# Reshaping a minibinder for a GGDEF domain-containing protein

A phenylalanine projects from a helix of the target, a GGDEF domain-containing protein from a Gammaproteobacteria bacterium, offering a broad aromatic surface. An 89-residue minibinder covers this ring and the adjoining surface with its first and third helices.

Target sequence: MIRPAVARNRIGPLLDQLIIQLNGEGSATQAAWFRRIRRSLDSAHDDFEVLIPIQALSTTQAVGFCFSEDADVLINRILEKAAELAAEFEFDQSSERLKH

Starting binder sequence: SEEEEEAKRFAKALELFIDEVLYALEQLEERVDDERILKLAKQAYKILKKLKKLVAAADDYEKAERYYKIIKKRLKKFIKKVKKIRKSQ

Structure prediction before any mutation:
Amino acid sequence: MIRPAVARNRIGPLLDQLIIQLNGEGSATQAAWFRRIRRSLDSAHDDFEVLIPIQALSTTQAVGFCFSEDADVLINRILEKAAELAAEFEFDQSSERLKH
Amino acid sequence: SEEEEEAKRFAKALELFIDEVLYALEQLEERVDDERILKLAKQAYKILKKLKKLVAAADDYEKAERYYKIIKKRLKKFIKKVKKIRKSQ
Repeated sequence: MIRPAVARNRIGPLLDQLIIQLNGEGSATQAAWFRRIRRSLDSAHDDFEVLIPIQALSTTQAVGFCFSEDADVLINRILEKAAELAAEFEFDQSSERLKH
Repeated sequence: SEEEEEAKRFAKALELFIDEVLYALEQLEERVDDERILKLAKQAYKILKKLKKLVAAADDYEKAERYYKIIKKRLKKFIKKVKKIRKSQ
């Protein structure tokens, strides 16, 4: 089970940092992409809703953006943490069902 | 029941996850001219729209969980295929 507050604390600051970096580079379209995901993360009320922004981050690799080297560093950190949260969700769901 | 309500919340989240992937595919199609990538994107888009309808009808947790795994697997495979094509350029 992914608590929304946990996800926001782990990923939110990195997304904020990335958005600042992208805006500073003049990459407004890229910044808007992550700002949309940041809002989804803030709006999530439970573990299922928080899964949406977590998984949406992986779609970043399918959008055709060309990121700067500095942005890629932040993106890779964010994707790593998103994958950890998704794995925690999947583990918790398996454990919950085995109890029944 | 609590389990039925949980399954419906999960299925709704999966619909929105599919919407995120569909949006990414639309954005990809606007940014790339490679015929192979465009074909893959169009095929994935059709499959995911169909899958979204199936997910919307999911009424138990096991079914929703199975759909979640399918969506993740298809997205991962799609990303790998696109990366491979782009590296060959």

All structures and effects described here are predictions from models, and none has been tested in an experiment. Each candidate carries one substitution and is compared with the template, the best design so far.

## The helix 3 tyrosines and the start of helix 1

The first candidate changes binder tyrosine 68 to leucine, in helix 3, and is predicted to be strongly deleterious. The tyrosine rests against target Leu51, Phe89 and Glu90 and forms hydrogen bonds with Gln55 and Glu90. Leucine only grazes the latter two, probably because it has neither the ring's reach nor its hydroxyl.

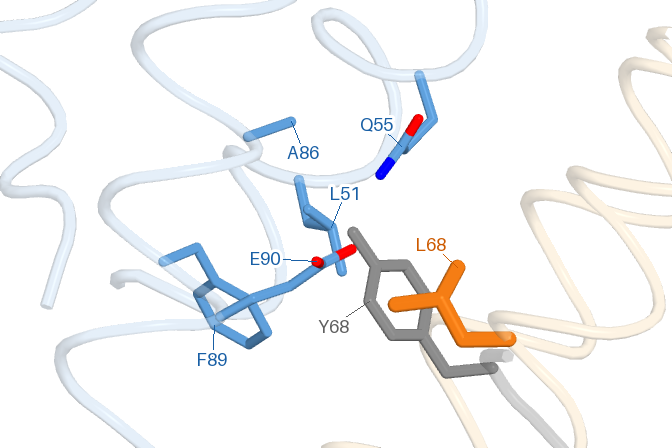
Tyrosine 68 to leucine, with the old side chain in gray, the new one in orange, and target residues including Leu51, Gln55, Phe89 and Glu90 in blue. The close-ups each come from a single predicted structure, whose polar contacts are dashed; the text counts only contacts that most of the models share.

In helix 1, changing glutamate 6 to arginine is predicted to be neutral. Both side chains lie against target Phe48, the projecting phenylalanine, which suggests that their methylene groups matter more than the sign of their charge. The template keeps Glu6.

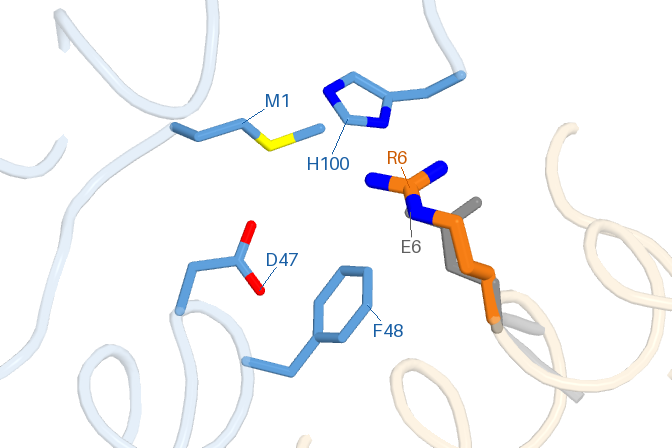
Glutamate 6 to arginine, near target Asp47 and Phe48.

Back in helix 3, tyrosine 61 to phenylalanine is predicted to be deleterious. The ring still meets target Phe48 and Gln93, but the hydrogen bond to Gln93 and the contact with Arg97 disappear. These side chains differ only by a hydroxyl, so that group appears to be useful.

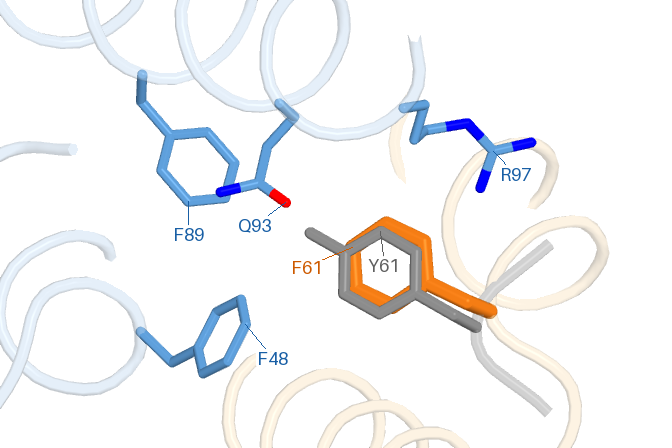
Tyrosine 61 to phenylalanine, beside target Phe48, Gln93 and Arg97.

A candidate changing tyrosine 68 to asparagine is predicted to be deleterious. Asparagine preserves the hydrogen bonds to target Gln55 and Glu90 but gives up the ring's packing against Leu51, Phe89 and Glu90. The penalty is milder than with leucine, suggesting that polar contacts supply part of the tyrosine's value.

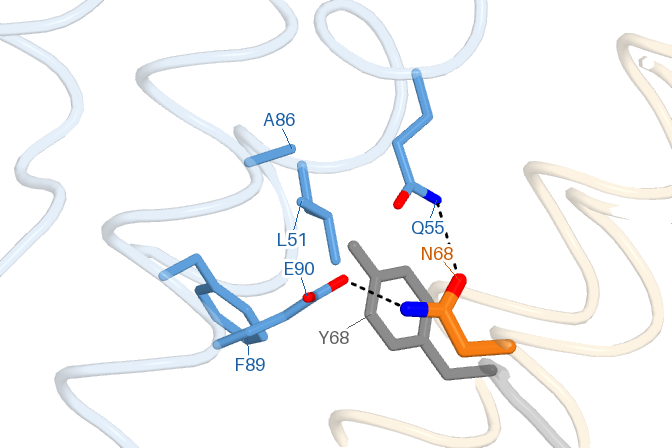
Tyrosine 68 to asparagine, among target Leu51, Gln55, Phe89 and Glu90.

## Helix 1 around target Phe48

Changing binder arginine 9 to tryptophan is predicted to be highly deleterious. Arginine forms a salt bridge with target Asp46 while leaning on Phe48. Tryptophan cannot supply that charge pair and may be too bulky, but the complex cannot be modelled reliably, so its contacts are unknown.

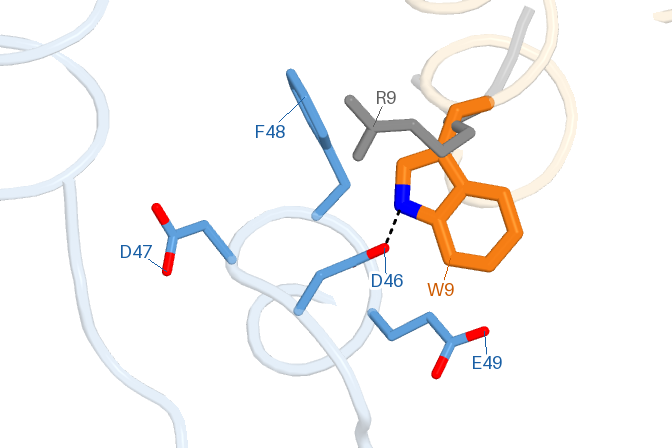
Arginine 9 to tryptophan, with target Asp46, Phe48 and Glu49.

The neighbouring substitution, phenylalanine 10 to methionine, is predicted to be strongly deleterious. Methionine touches the same target residues, Phe48 and Phe89, although binder Tyr68 loses contact with Phe89. A rigid ring may organize this aromatic cluster in a way that a flexible chain cannot.

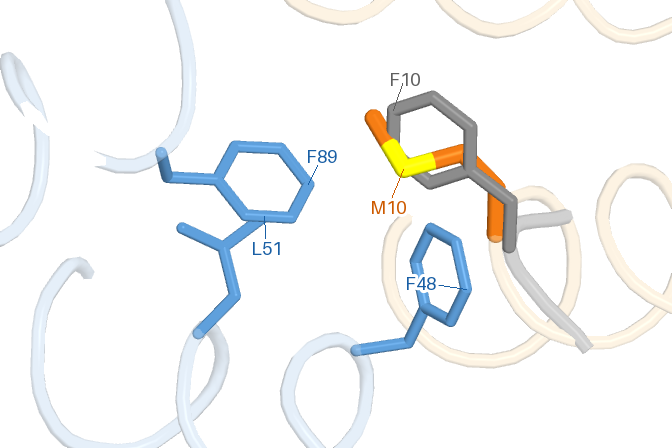
Phenylalanine 10 to methionine, facing target Phe48, Leu51 and Phe89.

One turn along, alanine 13 to glutamate is predicted to be severely deleterious. Alanine's methyl group tucks against target Phe48 and Ile52, whereas the glutamate candidate has no dependable placement on the target. Crowding is a plausible cause, as is repulsion from nearby target Asp46 and Glu49.

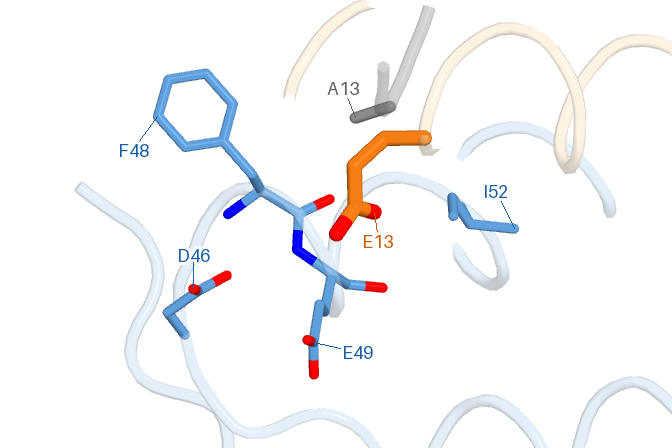
Alanine 13 to glutamate, near target Asp46, Phe48, Glu49 and Ile52.

For glutamate 6 to glycine, the predicted effect is strongly deleterious. Glycine scarcely reaches target Phe48. New contacts form with target Ser58 and Ala62, but binder Ala13 parts from target Ile52, binder Tyr68 from target Phe89, and binder Tyr61 loses its hydrogen bond. Since arginine is tolerated here, the likely problem is lost packing or glycine's tendency to loosen helices.

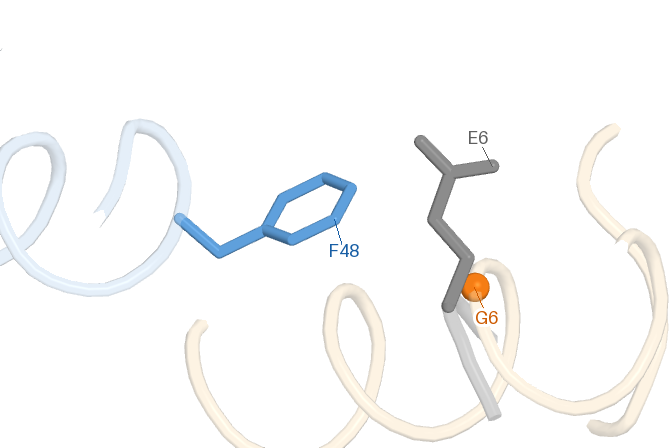
Glutamate 6 to glycine, next to target Phe48.

## Helix 1 opposite target Trp33 and Arg36

Shortening binder glutamate 20 to aspartate is predicted to be highly deleterious. Both the salt bridge with target Arg36 and the contact with Ala56 survive, so the contacts do not explain the result. Aspartate's shorter reach or lower helix propensity might contribute.

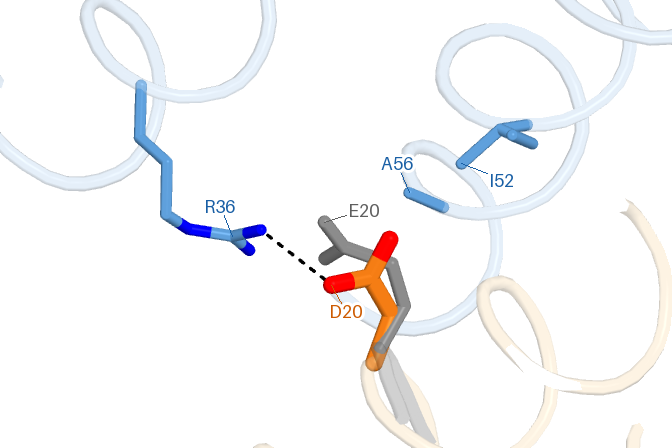
Glutamate 20 to aspartate, with target Arg36, Ile52 and Ala56.

Enlarging alanine 24 to valine is predicted to be strongly deleterious. Either residue sits against target Trp33 and Thr59, but contacts shift along the helix. Some are gained, while binder Arg9 and Ala13 separate from target Phe48 and Ile52, respectively. The branched side chain may nudge the helix out of position.

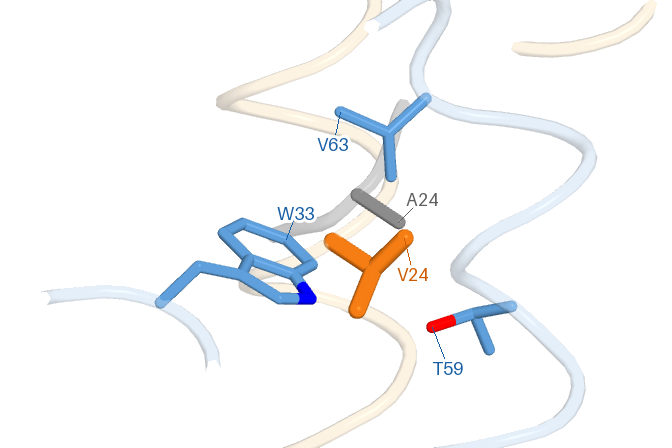
Alanine 24 to valine, opposite target Trp33, Thr59 and Val63.

The candidate changing glutamate 20 to tryptophan is predicted to be neutral. The indole spreads over target Trp33, Arg36, Ile37, Ala56 and Thr59 and forms a hydrogen bond with Thr59, but the salt bridge to Arg36 is gone. Gains and losses seem to cancel, so a wider footprint need not mean a better design. The starting design remains the template.

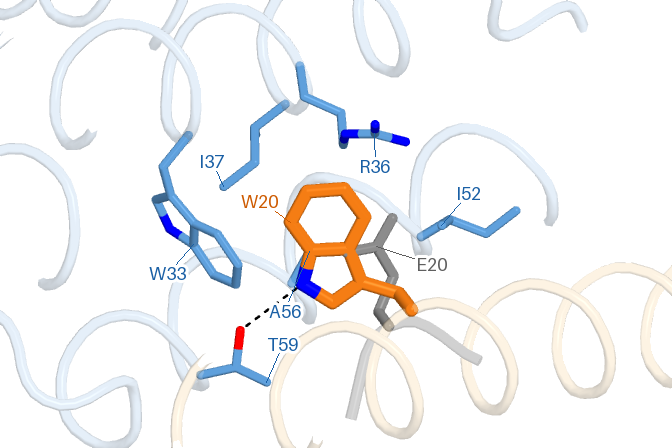
Glutamate 20 to tryptophan, among target Trp33, Arg36, Ile37, Ala56 and Thr59.

## Helix 3 and the target's C-terminal region

Changing binder glutamate 65 to phenylalanine is predicted to be beneficial. A salt bridge with target Arg97 gives way to packing against Glu90, Gln93 and Leu98. Covering the leucine and the carbon portions of its polar neighbours is probably worth more than a charge pair that competes with water. This candidate becomes the template.

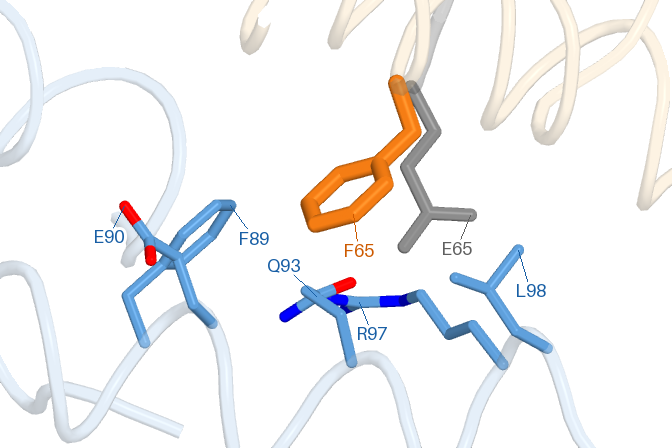
Glutamate 65 to phenylalanine, beside target Glu90, Gln93, Arg97 and Leu98.

On the new template, tyrosine 68 to glutamate is predicted to be severely deleterious. Glutamate keeps a hydrogen bond to target Gln55, but loses the ring's packing and brings a negative charge close to target Glu90. Repulsion likely adds to the cost of removing the ring.

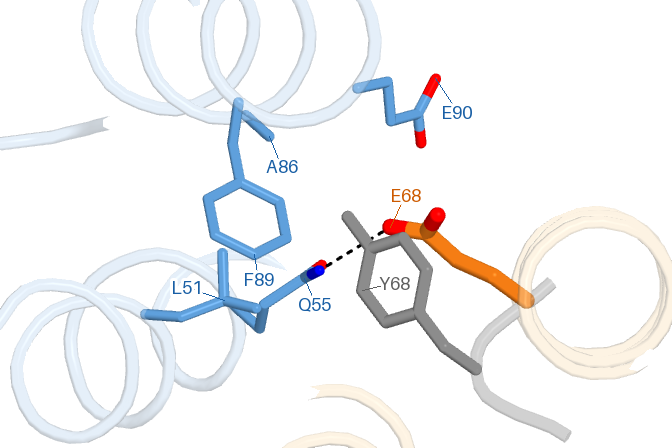
Tyrosine 68 to glutamate, near target Gln55, Phe89 and Glu90.

## The target's central helix and the loop beyond it

In binder helix 1, leucine 16 to methionine is predicted to be neutral. Each contacts target Ile52, which apparently accepts either medium-sized hydrophobic partner. Leu16 stays in the template.

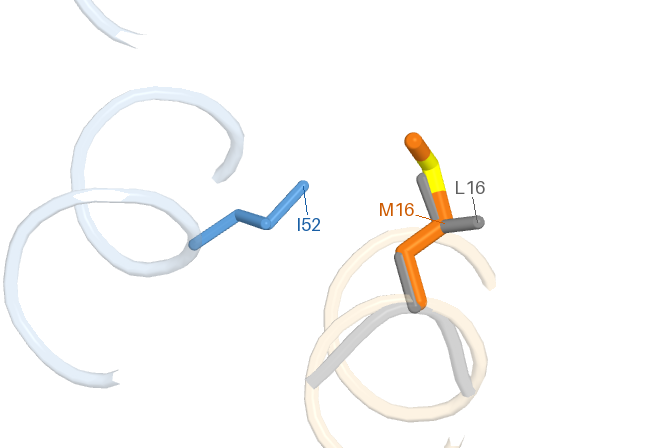
Leucine 16 to methionine, against target Ile52.

In helix 3, leucine 75 to phenylalanine is predicted to be beneficial. Leucine only brushes target Ser58 and Thr59, whereas the larger ring settles onto Thr59. Binder Phe17, Val21 and Phe65 also gain contacts with target Leu51, Gln55 and Phe89, respectively. Filling the gap seems to outweigh the losses elsewhere, including the hydrogen bond from binder Tyr68 to target Gln55. The substitution joins the template.

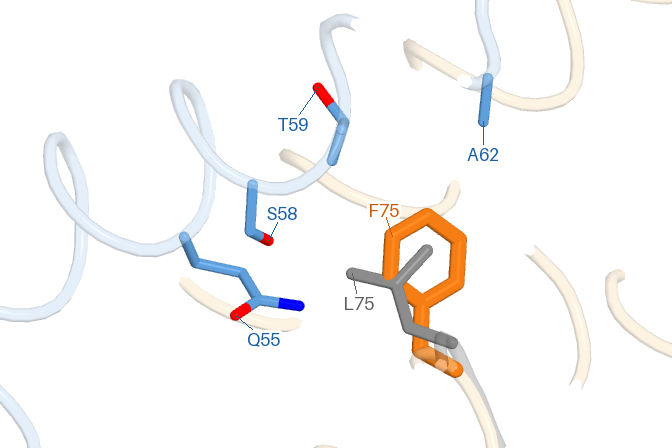
Leucine 75 to phenylalanine, facing target Gln55, Ser58, Thr59 and Ala62.

Near the end of helix 1, leucine 28 to valine is predicted to be neutral. The shorter side chain keeps target Ala62 but no longer reaches Val63. Contacts with target Gly64 also lapse, perhaps offset by new ones to the same loop from binder Ile79 and Arg86. The template retains Leu28.

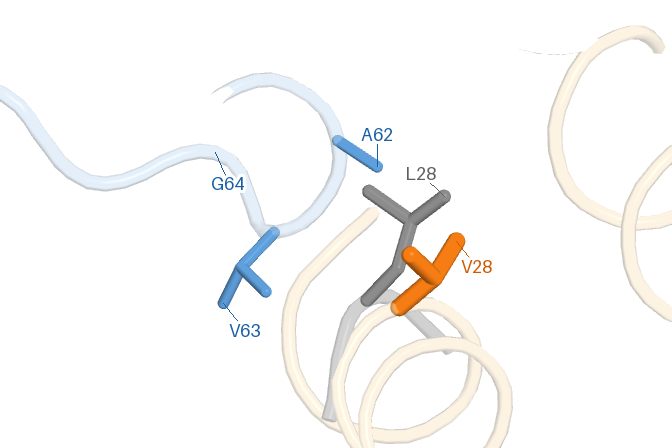
Leucine 28 to valine, by target Ala62, Val63 and Gly64.

## The whole interface

The best design combines glutamate 65 to phenylalanine with leucine 75 to phenylalanine. It is predicted to improve on the starting design, and its interface is modelled with confidence.

Final binder sequence: SEEEEEAKRFAKALELFIDEVLYALEQLEERVDDERILKLAKQAYKILKKLKKLVAAADDYEKAFRYYKIIKKRFKKFIKKVKKIRKSQ

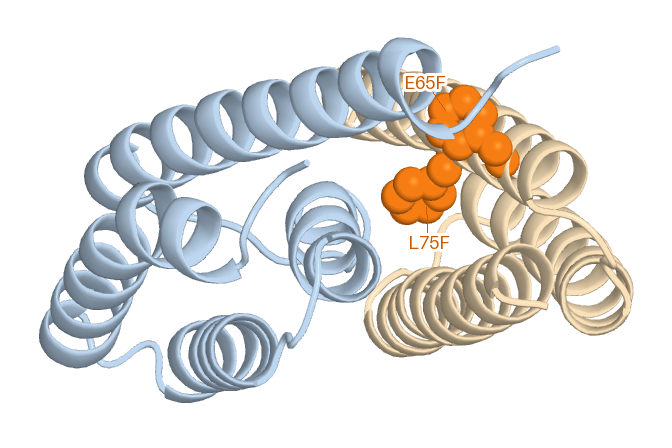
The final complex, with the target in pale blue, the binder in pale orange, and the substituted binder residues Phe65 and Phe75 as orange spheres.

The predictions favor an aromatic binder face. Binder Phe10 meets target Phe48 and Phe89, while binder Tyr61 and Tyr68 combine ring packing with hydrogen bonds to target Gln93 and Glu90. Phenylalanines at binder positions 65 and 75 extend that face toward target Leu98 and Thr59.

Along binder helix 1, the models prefer arginine at 9, paired with target Asp46, and small alanines at 13 and 24. There is more freedom at 6 (glutamate or arginine), 16 (leucine or methionine), 20 (glutamate or tryptophan) and 28 (leucine or valine). The predictions argue against enlarging the alanines, removing the ring at 10 or 68, or dropping the hydroxyl at 61. They also disfavor glycine at 6, tryptophan at 9, aspartate at 20, and a negative charge beside target Glu90.